Researcher: The target is a formate dehydrogenase accessory protein from Eubacteriales, possibly one domain of it: MLSVYINEDLALKLVCTIQDLPALVLGHLYTEGRINGVEDIHSIYICRDGVRARVMTTRPLGEIKKPIEVRACDCGEEGMLGRDLLSEQDDAEPVSVLPDFDFDYRQALDLIQAFRKGAPLHQKTHGIHSCFLMYEGEVRYLCEDIGRHNALDKAIGKALIDGLDLTKCLLFSSGRIPDDMMEKVIRSRIPVLVSNGAPTDRAVALARKYHVTLICSAHMDAMDIFSSKEFWED

The starting minibinder is: EKPEEFSKKTIEFFAVRINIYKDKLIALLFSREKGGKIILELEFDKEGKLIKEKRSTSSDVKEFHNKIIKRAMKLAKRVLKR

In silico complex, binder last:
Amino acid sequence: MLSVYINEDLALKLVCTIQDLPALVLGHLYTEGRINGVEDIHSIYICRDGVRARVMTTRPLGEIKKPIEVRACDCGEEGMLGRDLLSEQDDAEPVSVLPDFDFDYRQALDLIQAFRKGAPLHQKTHGIHSCFLMYEGEVRYLCEDIGRHNALDKAIGKALIDGLDLTKCLLFSSGRIPDDMMEKVIRSRIPVLVSNGAPTDRAVALARKYHVTLICSAHMDAMDIFSSKEFWED
Amino acid sequence: EKPEEFSKKTIEFFAVRINIYKDKLIALLFSREKGGKIILELEFDKEGKLIKEKRSTSSDVKEFHNKIIKRAMKLAKRVLKR
Repeated sequence: MLSVYINEDLALKLVCTIQDLPALVLGHLYTEGRINGVEDIHSIYICRDGVRARVMTTRPLGEIKKPIEVRACDCGEEGMLGRDLLSEQDDAEPVSVLPDFDFDYRQALDLIQAFRKGAPLHQKTHGIHSCFLMYEGEVRYLCEDIGRHNALDKAIGKALIDGLDLTKCLLFSSGRIPDDMMEKVIRSRIPVLVSNGAPTDRAVALARKYHVTLICSAHMDAMDIFSSKEFWED
Repeated sequence: EKPEEFSKKTIEFFAVRINIYKDKLIALLFSREKGGKIILELEFDKEGKLIKEKRSTSSDVKEFHNKIIKRAMKLAKRVLKR
């Protein structure tokens, strides 16, 4: 369990695999809407015991973004108060549909293939989830964690550290796609999510509402498309 | 306060399964309301032209099928695009 302190106050605890911890912390704060980007973080220090992280922000956390009431998924195991950044609030920037992103559907098949070649046995026997991030046609990161949300946060955190344009990224996440994972993807402005597991009905509804392409597949030569440009409401 | 009975009788499709073969693309549309059963099977040629259509017979959804076929044609063309 990793305890995360923000500006000296205990802010959250994460049950995670002890790997890529700075990326995990950064990605988590970003995908949960606690920060707007790397520019809000002065430093992240992982203590030598590997069970504490200390984050210093460049401004007081309350000044980074106006709080938006977020109804968390009832799975709040991460200890952070959820915020509904997908809802419009007073003077907060409205959450809009993602911009159009033209990608080759064969890239989704490539992600599925990379997962099946990478660690399908390790994941099944060790309870480890994987997240792959593709940018400009290439898989840039493979992140692993016992929690699928953590693996996704790690991949996004690495992309943020490297300054990638998230609106041009594709993600593969192993396992089921629950509502709160789709919310993280939408908040991150990542246009394509691929998985080998099934999405919840609400995750599908969110993907369709905010224009995330959602592809899940049990087989390398088939795509189950739950959300795509051709089926979004106008 | 608000009347509870606006019943919207539409079949939402659950997903479109795309299988890509050398000279064709098969799209299978699944309905959540029918327990995940296939409600449409569509075959497209390599240019995205609809060649065959097999409907799971539900007479109360003709307009729904027409809309879905148009959207599936757009999807098929985009999947086949190089």

Where do they meet?

Modeller: The binder's first strand pairs with the target strand A222 to F226, while its helix lies across Y105, E230 and F231. Residues numbered above 100 are the target's, and the rest are the binder's. All structures and binding changes here are computed, with no lab measurement.

Researcher: One variant combines I18→M and N19→E in the first strand with R32→Y and E33→R in a loop. I18 pairs with M223, N19 grazes D221, R32 salt-bridges D201, and E33 has no steady contact. Is that bad news for binding?

Modeller: No, predicted binding rises, making this the best design so far. R33 takes over the salt bridge, Y32 packs against D201, V204 and F226, and M18 keeps the backbone pairing. Adding an aromatic contact while preserving the charge pair plausibly helps, though no swap is isolated.

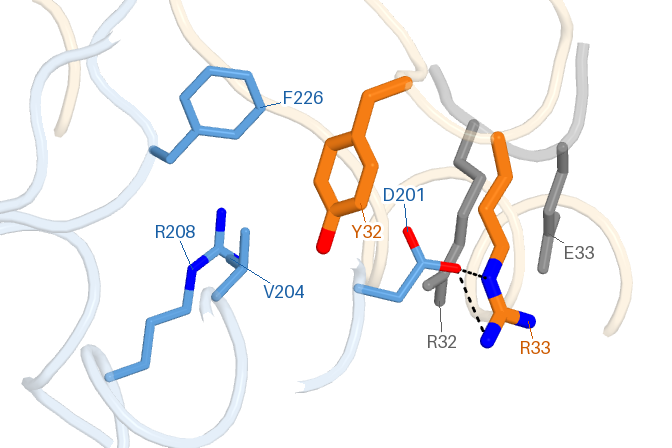
R32→Y and E33→R near D201, V204 and F226, with old side chains gray, new ones orange and target residues blue. Only one of the repeated predictions is pictured each time, with dashes for its possible hydrogen bonds; a bond that most other predictions lack is treated as absent in the text.

Researcher: Loop residue E12 hydrogen-bonds to R208 through its backbone, and helix residue R71 touches E230. Do E12→Q and R71→Y compromise binding?

Modeller: No, the prediction matches the best design so far, so neither is kept. Both contacts survive, apparently needing neither charge.

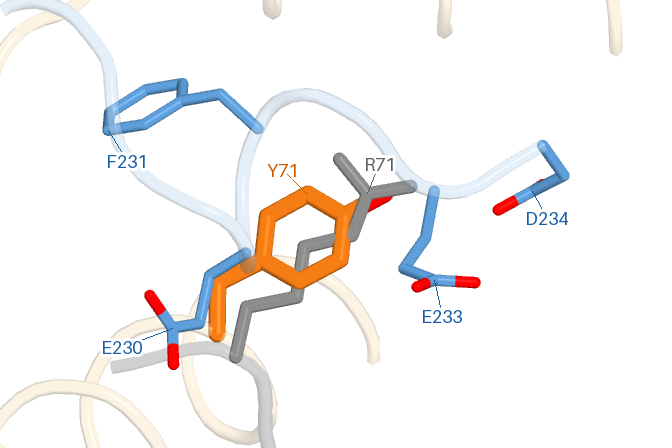
R71→Y near E230 and F231.

Researcher: In the strand, F14's backbone bonds to R208 and A15 touches F226; further along, K74 meets E230 and R82 meets R106. With F14→W, A15→I, K74→R and R82→W, would the binder hold more firmly?

Modeller: Less firmly, in the prediction. W14 reaches F231, I15 adds D224 and R74 salt-bridges E233, but F30 loses D224 and Y32 loses D201 and V204. The extra bulk may displace those neighbours.

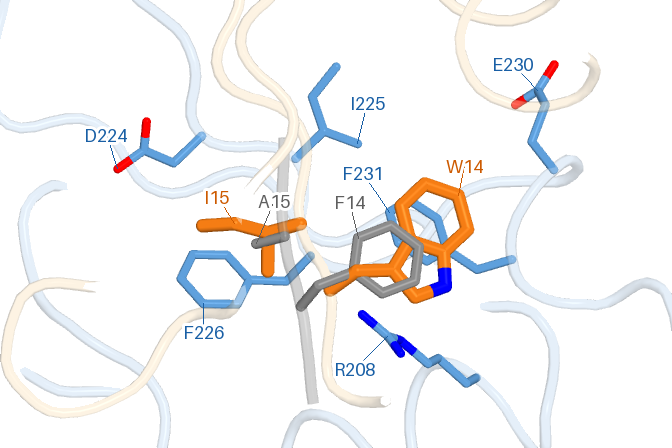
A15→I and F14→W near R208, D224, F226 and F231.

Researcher: I20 pairs backbones with D221, and the terminal R82 sits against the like-charged R106. Do I20→V and R82→K spell trouble?

Modeller: No, the modelled effect is neutral, and they are set aside. V20 only grazes D221 and M223, and K82 hardly reaches R106. Eased repulsion might offset the lost backbone bond.

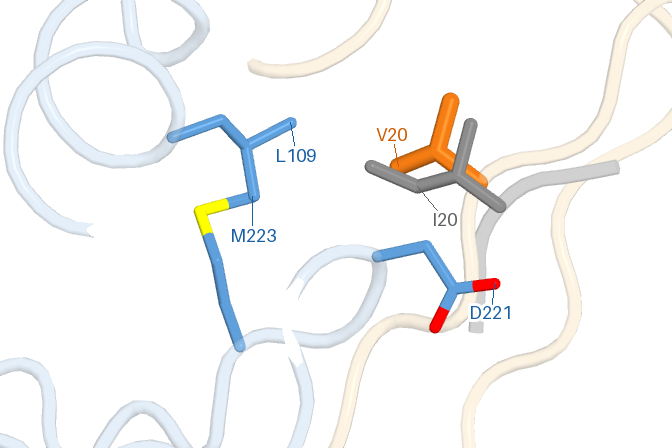
I20→V near L109, D221 and M223.

Researcher: Do F14→H, I20→F and F30→Y weaken binding? F14 and I20 make backbone bonds to R208 and D221, and F30, in the second strand, rests on D224.

Modeller: No, predicted binding is level, so nothing carries forward. F20 packs against D221 and M223, and Y30 hydrogen-bonds to D224. R33 and K74 lose packing, perhaps cancelling those gains.

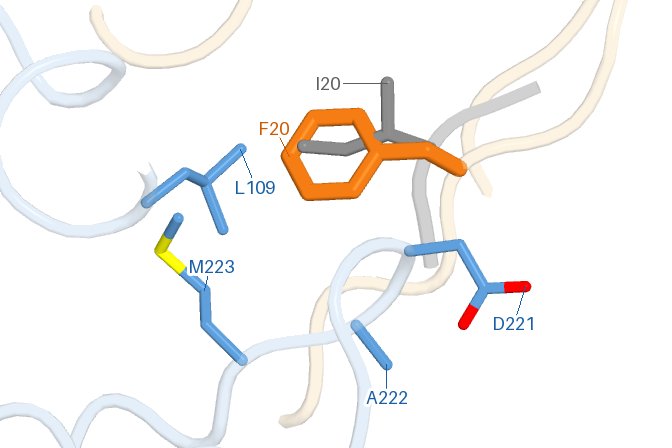
I20→F near L109, D221 and M223.

Researcher: R33 salt-bridges D201, while helix residue R78 salt-bridges E230 and hydrogen-bonds to Y105. Would R33→N and R78→Y tighten the grip?

Modeller: No, the computed grip loosens. N33 scarcely reaches D201, and Y78 only packs against Y105 and E230. Removing two charge pairs at once is a likely cause.

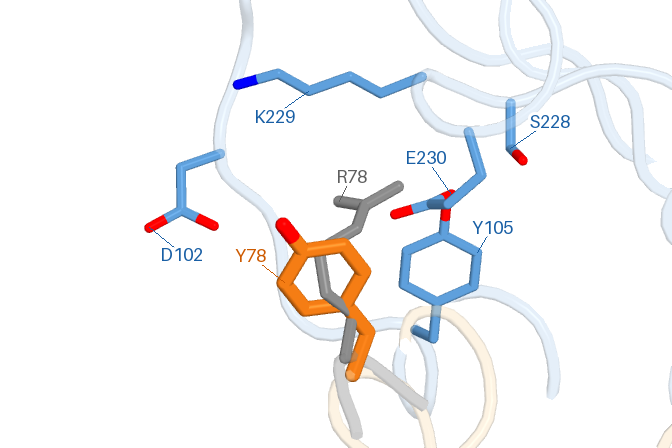
R78→Y near Y105 and E230.

Researcher: Are A15→G, R17→F and R33→V bad news? A15 touches F226, strand residue R17 salt-bridges D224, and R33 salt-bridges D201.

Modeller: Yes, predicted binding suffers greatly. F17 packs against A222 and D224 but cannot pair charges, V33 has no steady contact, and G15 leaves F226. Both aspartates lose their partners, and glycine may also loosen the strand.

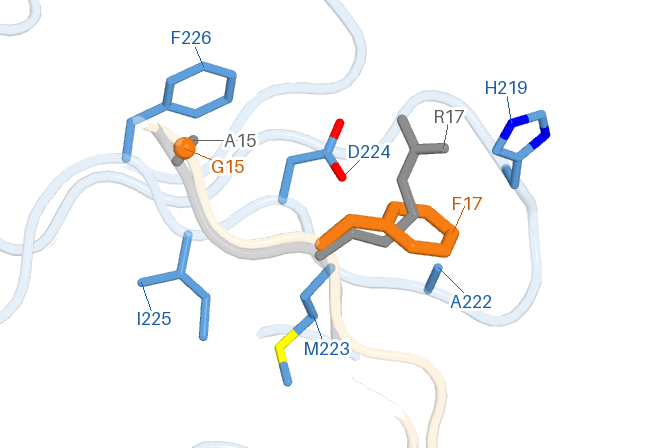
R17→F and A15→G near A222, D224 and F226.

Researcher: I20 pairs with D221, and at the tail K81 salt-bridges D102 while R82 touches R106. Do I20→L, K81→R and R82→I compromise binding?

Modeller: No, the prediction is about equal, and the best design so far stands. L20 keeps the backbone bond, R81 salt-bridges D104 instead, and I82 loses contact. The tail seems adaptable.

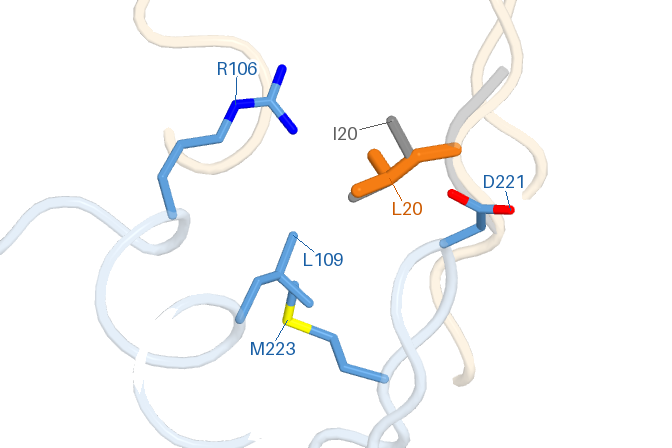
I20→L near L109, D221 and M223.

Researcher: E19 brushes D221 and A222, and F30 rests on D224. Would E19→M and F30→H give a firmer hold?

Modeller: No, a weaker one is predicted. M19 packs against A222, but H30 loses D224, and Y32 and R33 stop packing against D201. A six-membered ring at 30 may support that loop.

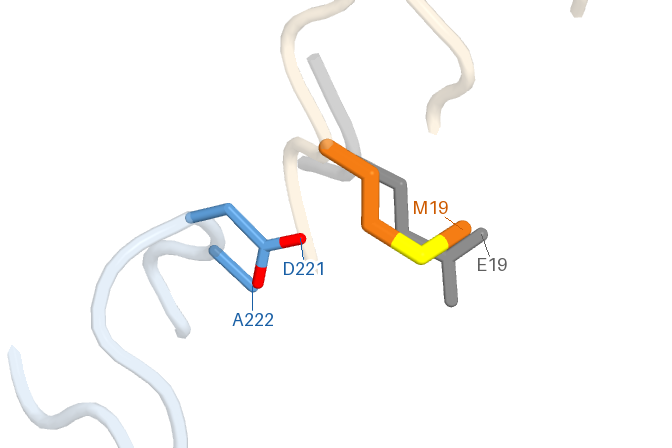
E19→M near D221 and A222.

Researcher: Take I20→L, K74→E, V79→I and R82→Y, where the old residues touch D221, E230, Y105 and R106 respectively. Does binding suffer?

Modeller: No, it is predicted to hold steady, and none is adopted. I79 adds M223 and a backbone bond to R106, and Y82 hydrogen-bonds to D102. E74 drifts from E230, as like charges would, possibly offsetting those additions.

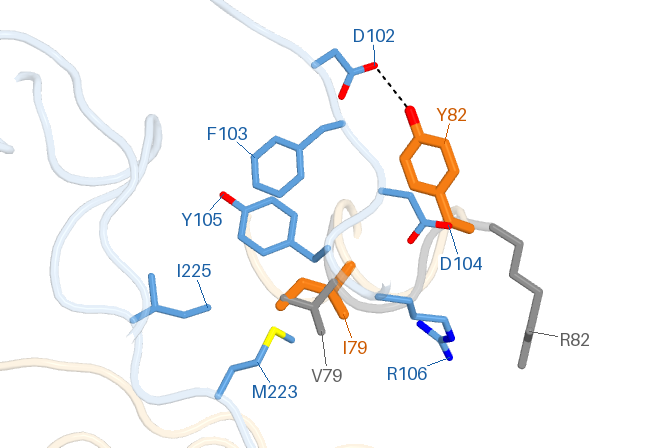
R82→Y and V79→I near D102, Y105, R106 and M223.

Researcher: I20 has its backbone bond to D221, and helix residue A72 has no steady contact. Do I20→F and A72→V set binding back?

Modeller: No, they are a predicted improvement and give the new best design so far. F20 keeps that bond and packs against L109, A222 and M223, largely nonpolar partners suited to a ring. V72 has no steady contact here. Since F20 appeared earlier in a neutral variant, it cannot take sole credit.

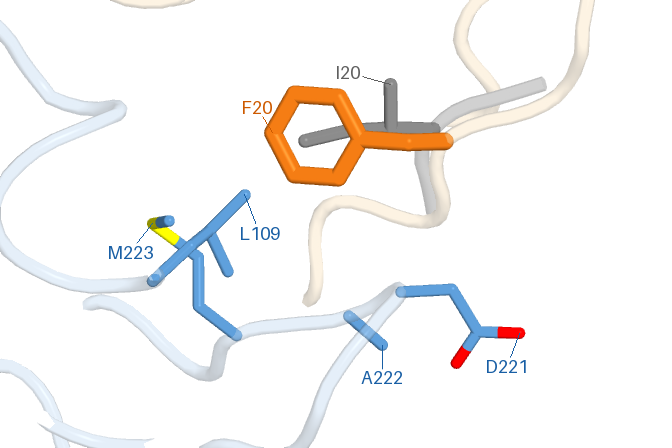
I20→F near L109, D221, A222 and M223.

Researcher: E43 and I51, in the third and fourth strands, and I68, in the helix, have no steady target contact. Would E43→I, I51→L and I68→M secure the binder better?

Modeller: No, less well in the model. M68 reaches F231, but the binder shifts, pulling F30 off D224 and Y32 off V204 and F226. Changed packing within the binder may be responsible.

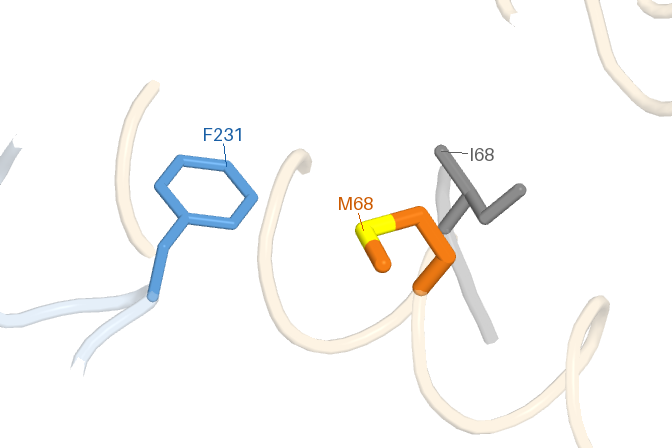
I68→M beside F231.

Researcher: F14 and M18 make backbone bonds to R208 and M223, and F20 lies against L109 and M223. Are F14→P, M18→I and F20→L bad news?

Modeller: No, neutral news in the prediction, so they are dropped. All three backbone bonds persist. L20 loses the ring's packing, but I18 gains I225 and F13 gains R208 and F231, which may compensate.

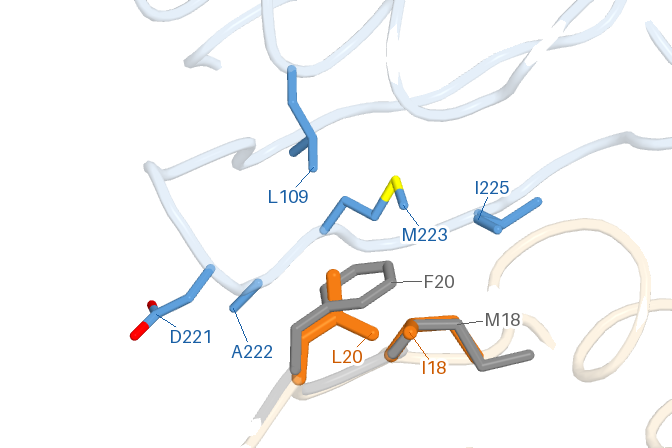
F20→L and M18→I near L109, M223 and I225.

Researcher: F14's backbone bonds to R208, helix residue H65 has no steady contact, and R78 bonds to Y105 and E230. Do F14→H, H65→M and R78→Q compromise binding?

Modeller: No, predicted binding improves, and this becomes the best design so far. H14 keeps its bond, M65 stays off the target, and Q78 merely packs against E230. Meanwhile I11, I68 and R71 gain contacts with F231. The helix may settle better there, though the swaps cannot be separated.

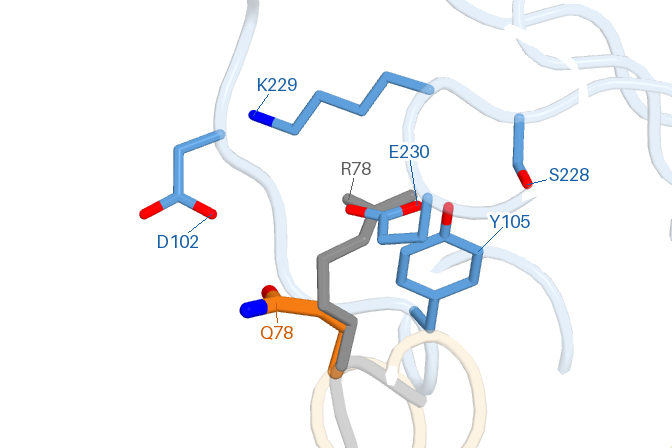
R78→Q near Y105 and E230.

Researcher: V72 now touches F231, and Q78 touches E230. With V72→Y and Q78→H, would the binder hold more firmly?

Modeller: Less firmly, the model says. Y72 hydrogen-bonds to E230 and H78 to D104, but the binder shifts and R71 loses F231 and its salt bridge to D234. Tyrosine may be too bulky here.

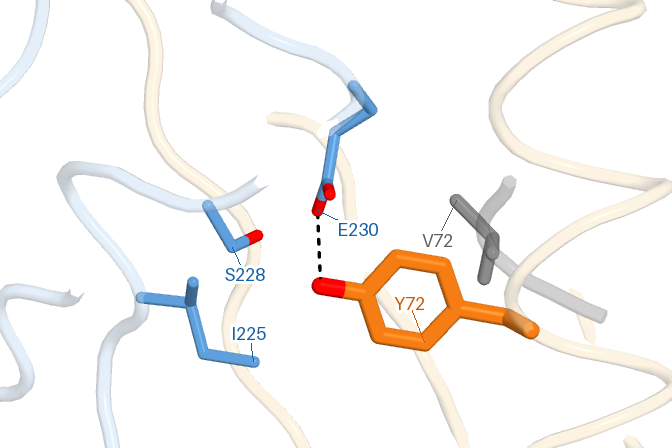
V72→Y near I225 and E230, with the old binder laid onto the new pose.

Researcher: E12's backbone bonds to R208, E19 brushes D221, I68 touches F231, and L75 lies against Y105, I225 and E230. Do E12→L, E19→D, I68→N and L75→F spell trouble?

Modeller: Yes, predicted binding falls sharply, and the binder shifts. L12 loses R208, N68 hardly touches F231, and F75 leaves Y105 for S228 and F231. I11 and V16 also lose F231. A polar residue and a larger ring probably disrupt this nonpolar cluster.

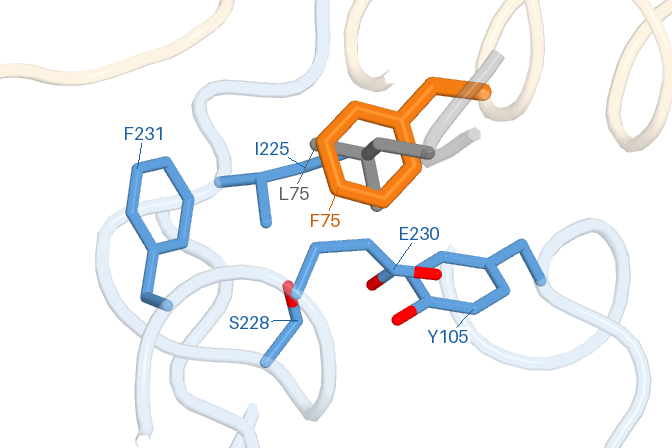
L75→F near Y105, I225, S228 and F231.

Researcher: Loop residue E47 has no steady contact, and Q78 touches E230. Do E47→K and Q78→R compromise binding?

Modeller: Yes, in the prediction they do. R78 regains its bonds to Y105 and E230, but I68 and V72 lose F231, and R71 loses its bond to that backbone. Arginine may draw the helix away, although K47 could contribute.

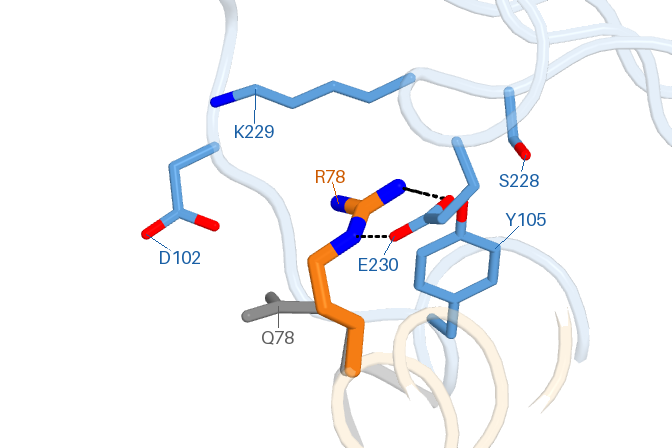
Q78→R near Y105 and E230.

Researcher: Which design comes out best overall?

Modeller: The one carrying I18→M, N19→E, R32→Y, E33→R, I20→F, A72→V, F14→H, H65→M and R78→Q. It has a confidently modelled interface and far better predicted binding than the start: EKPEEFSKKTIEFHAVRMEFYKDKLIALLFSYRKGGKIILELEFDKEGKLIKEKRSTSSDVKEFMNKIIKRVMKLAKQVLKR

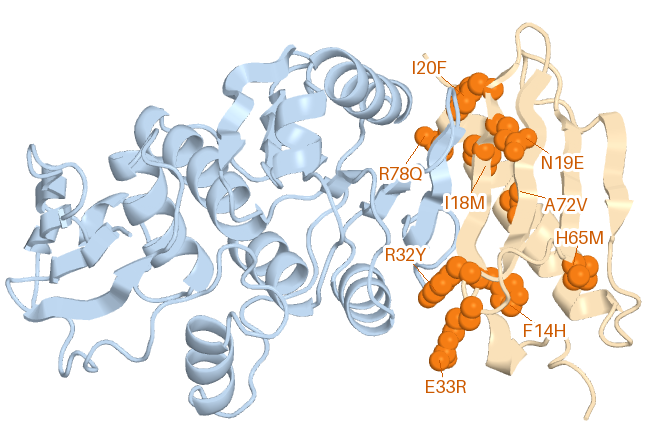
The whole final complex, with the target pale blue, the binder pale orange and side chains that differ from the start as orange spheres.

Researcher: So what does this target want from a binder?

Modeller: The predictions favor a strand whose positions 16, 18 and 20 pair with the backbones of I225, M223 and D221, with a nonpolar side chain at 20, phenylalanine in the best design. They favor arginines at 17 and 33 for D224 and D201, and aromatic rings at 30 and 32 against D224 and F226. Around F231 they favor aliphatic residues at 11, 16, 68 and 72, with R71 bonding to its backbone and to D234, and L75 and Q78 alongside on E230. Position 82 tolerates varied side chains.

Judging from combined swaps, the predictions disfavor removing the arginines at 17 and 33, placing bulky rings at 72 or 75, making 68 polar, or gaining a salt bridge at the expense of packing around F231.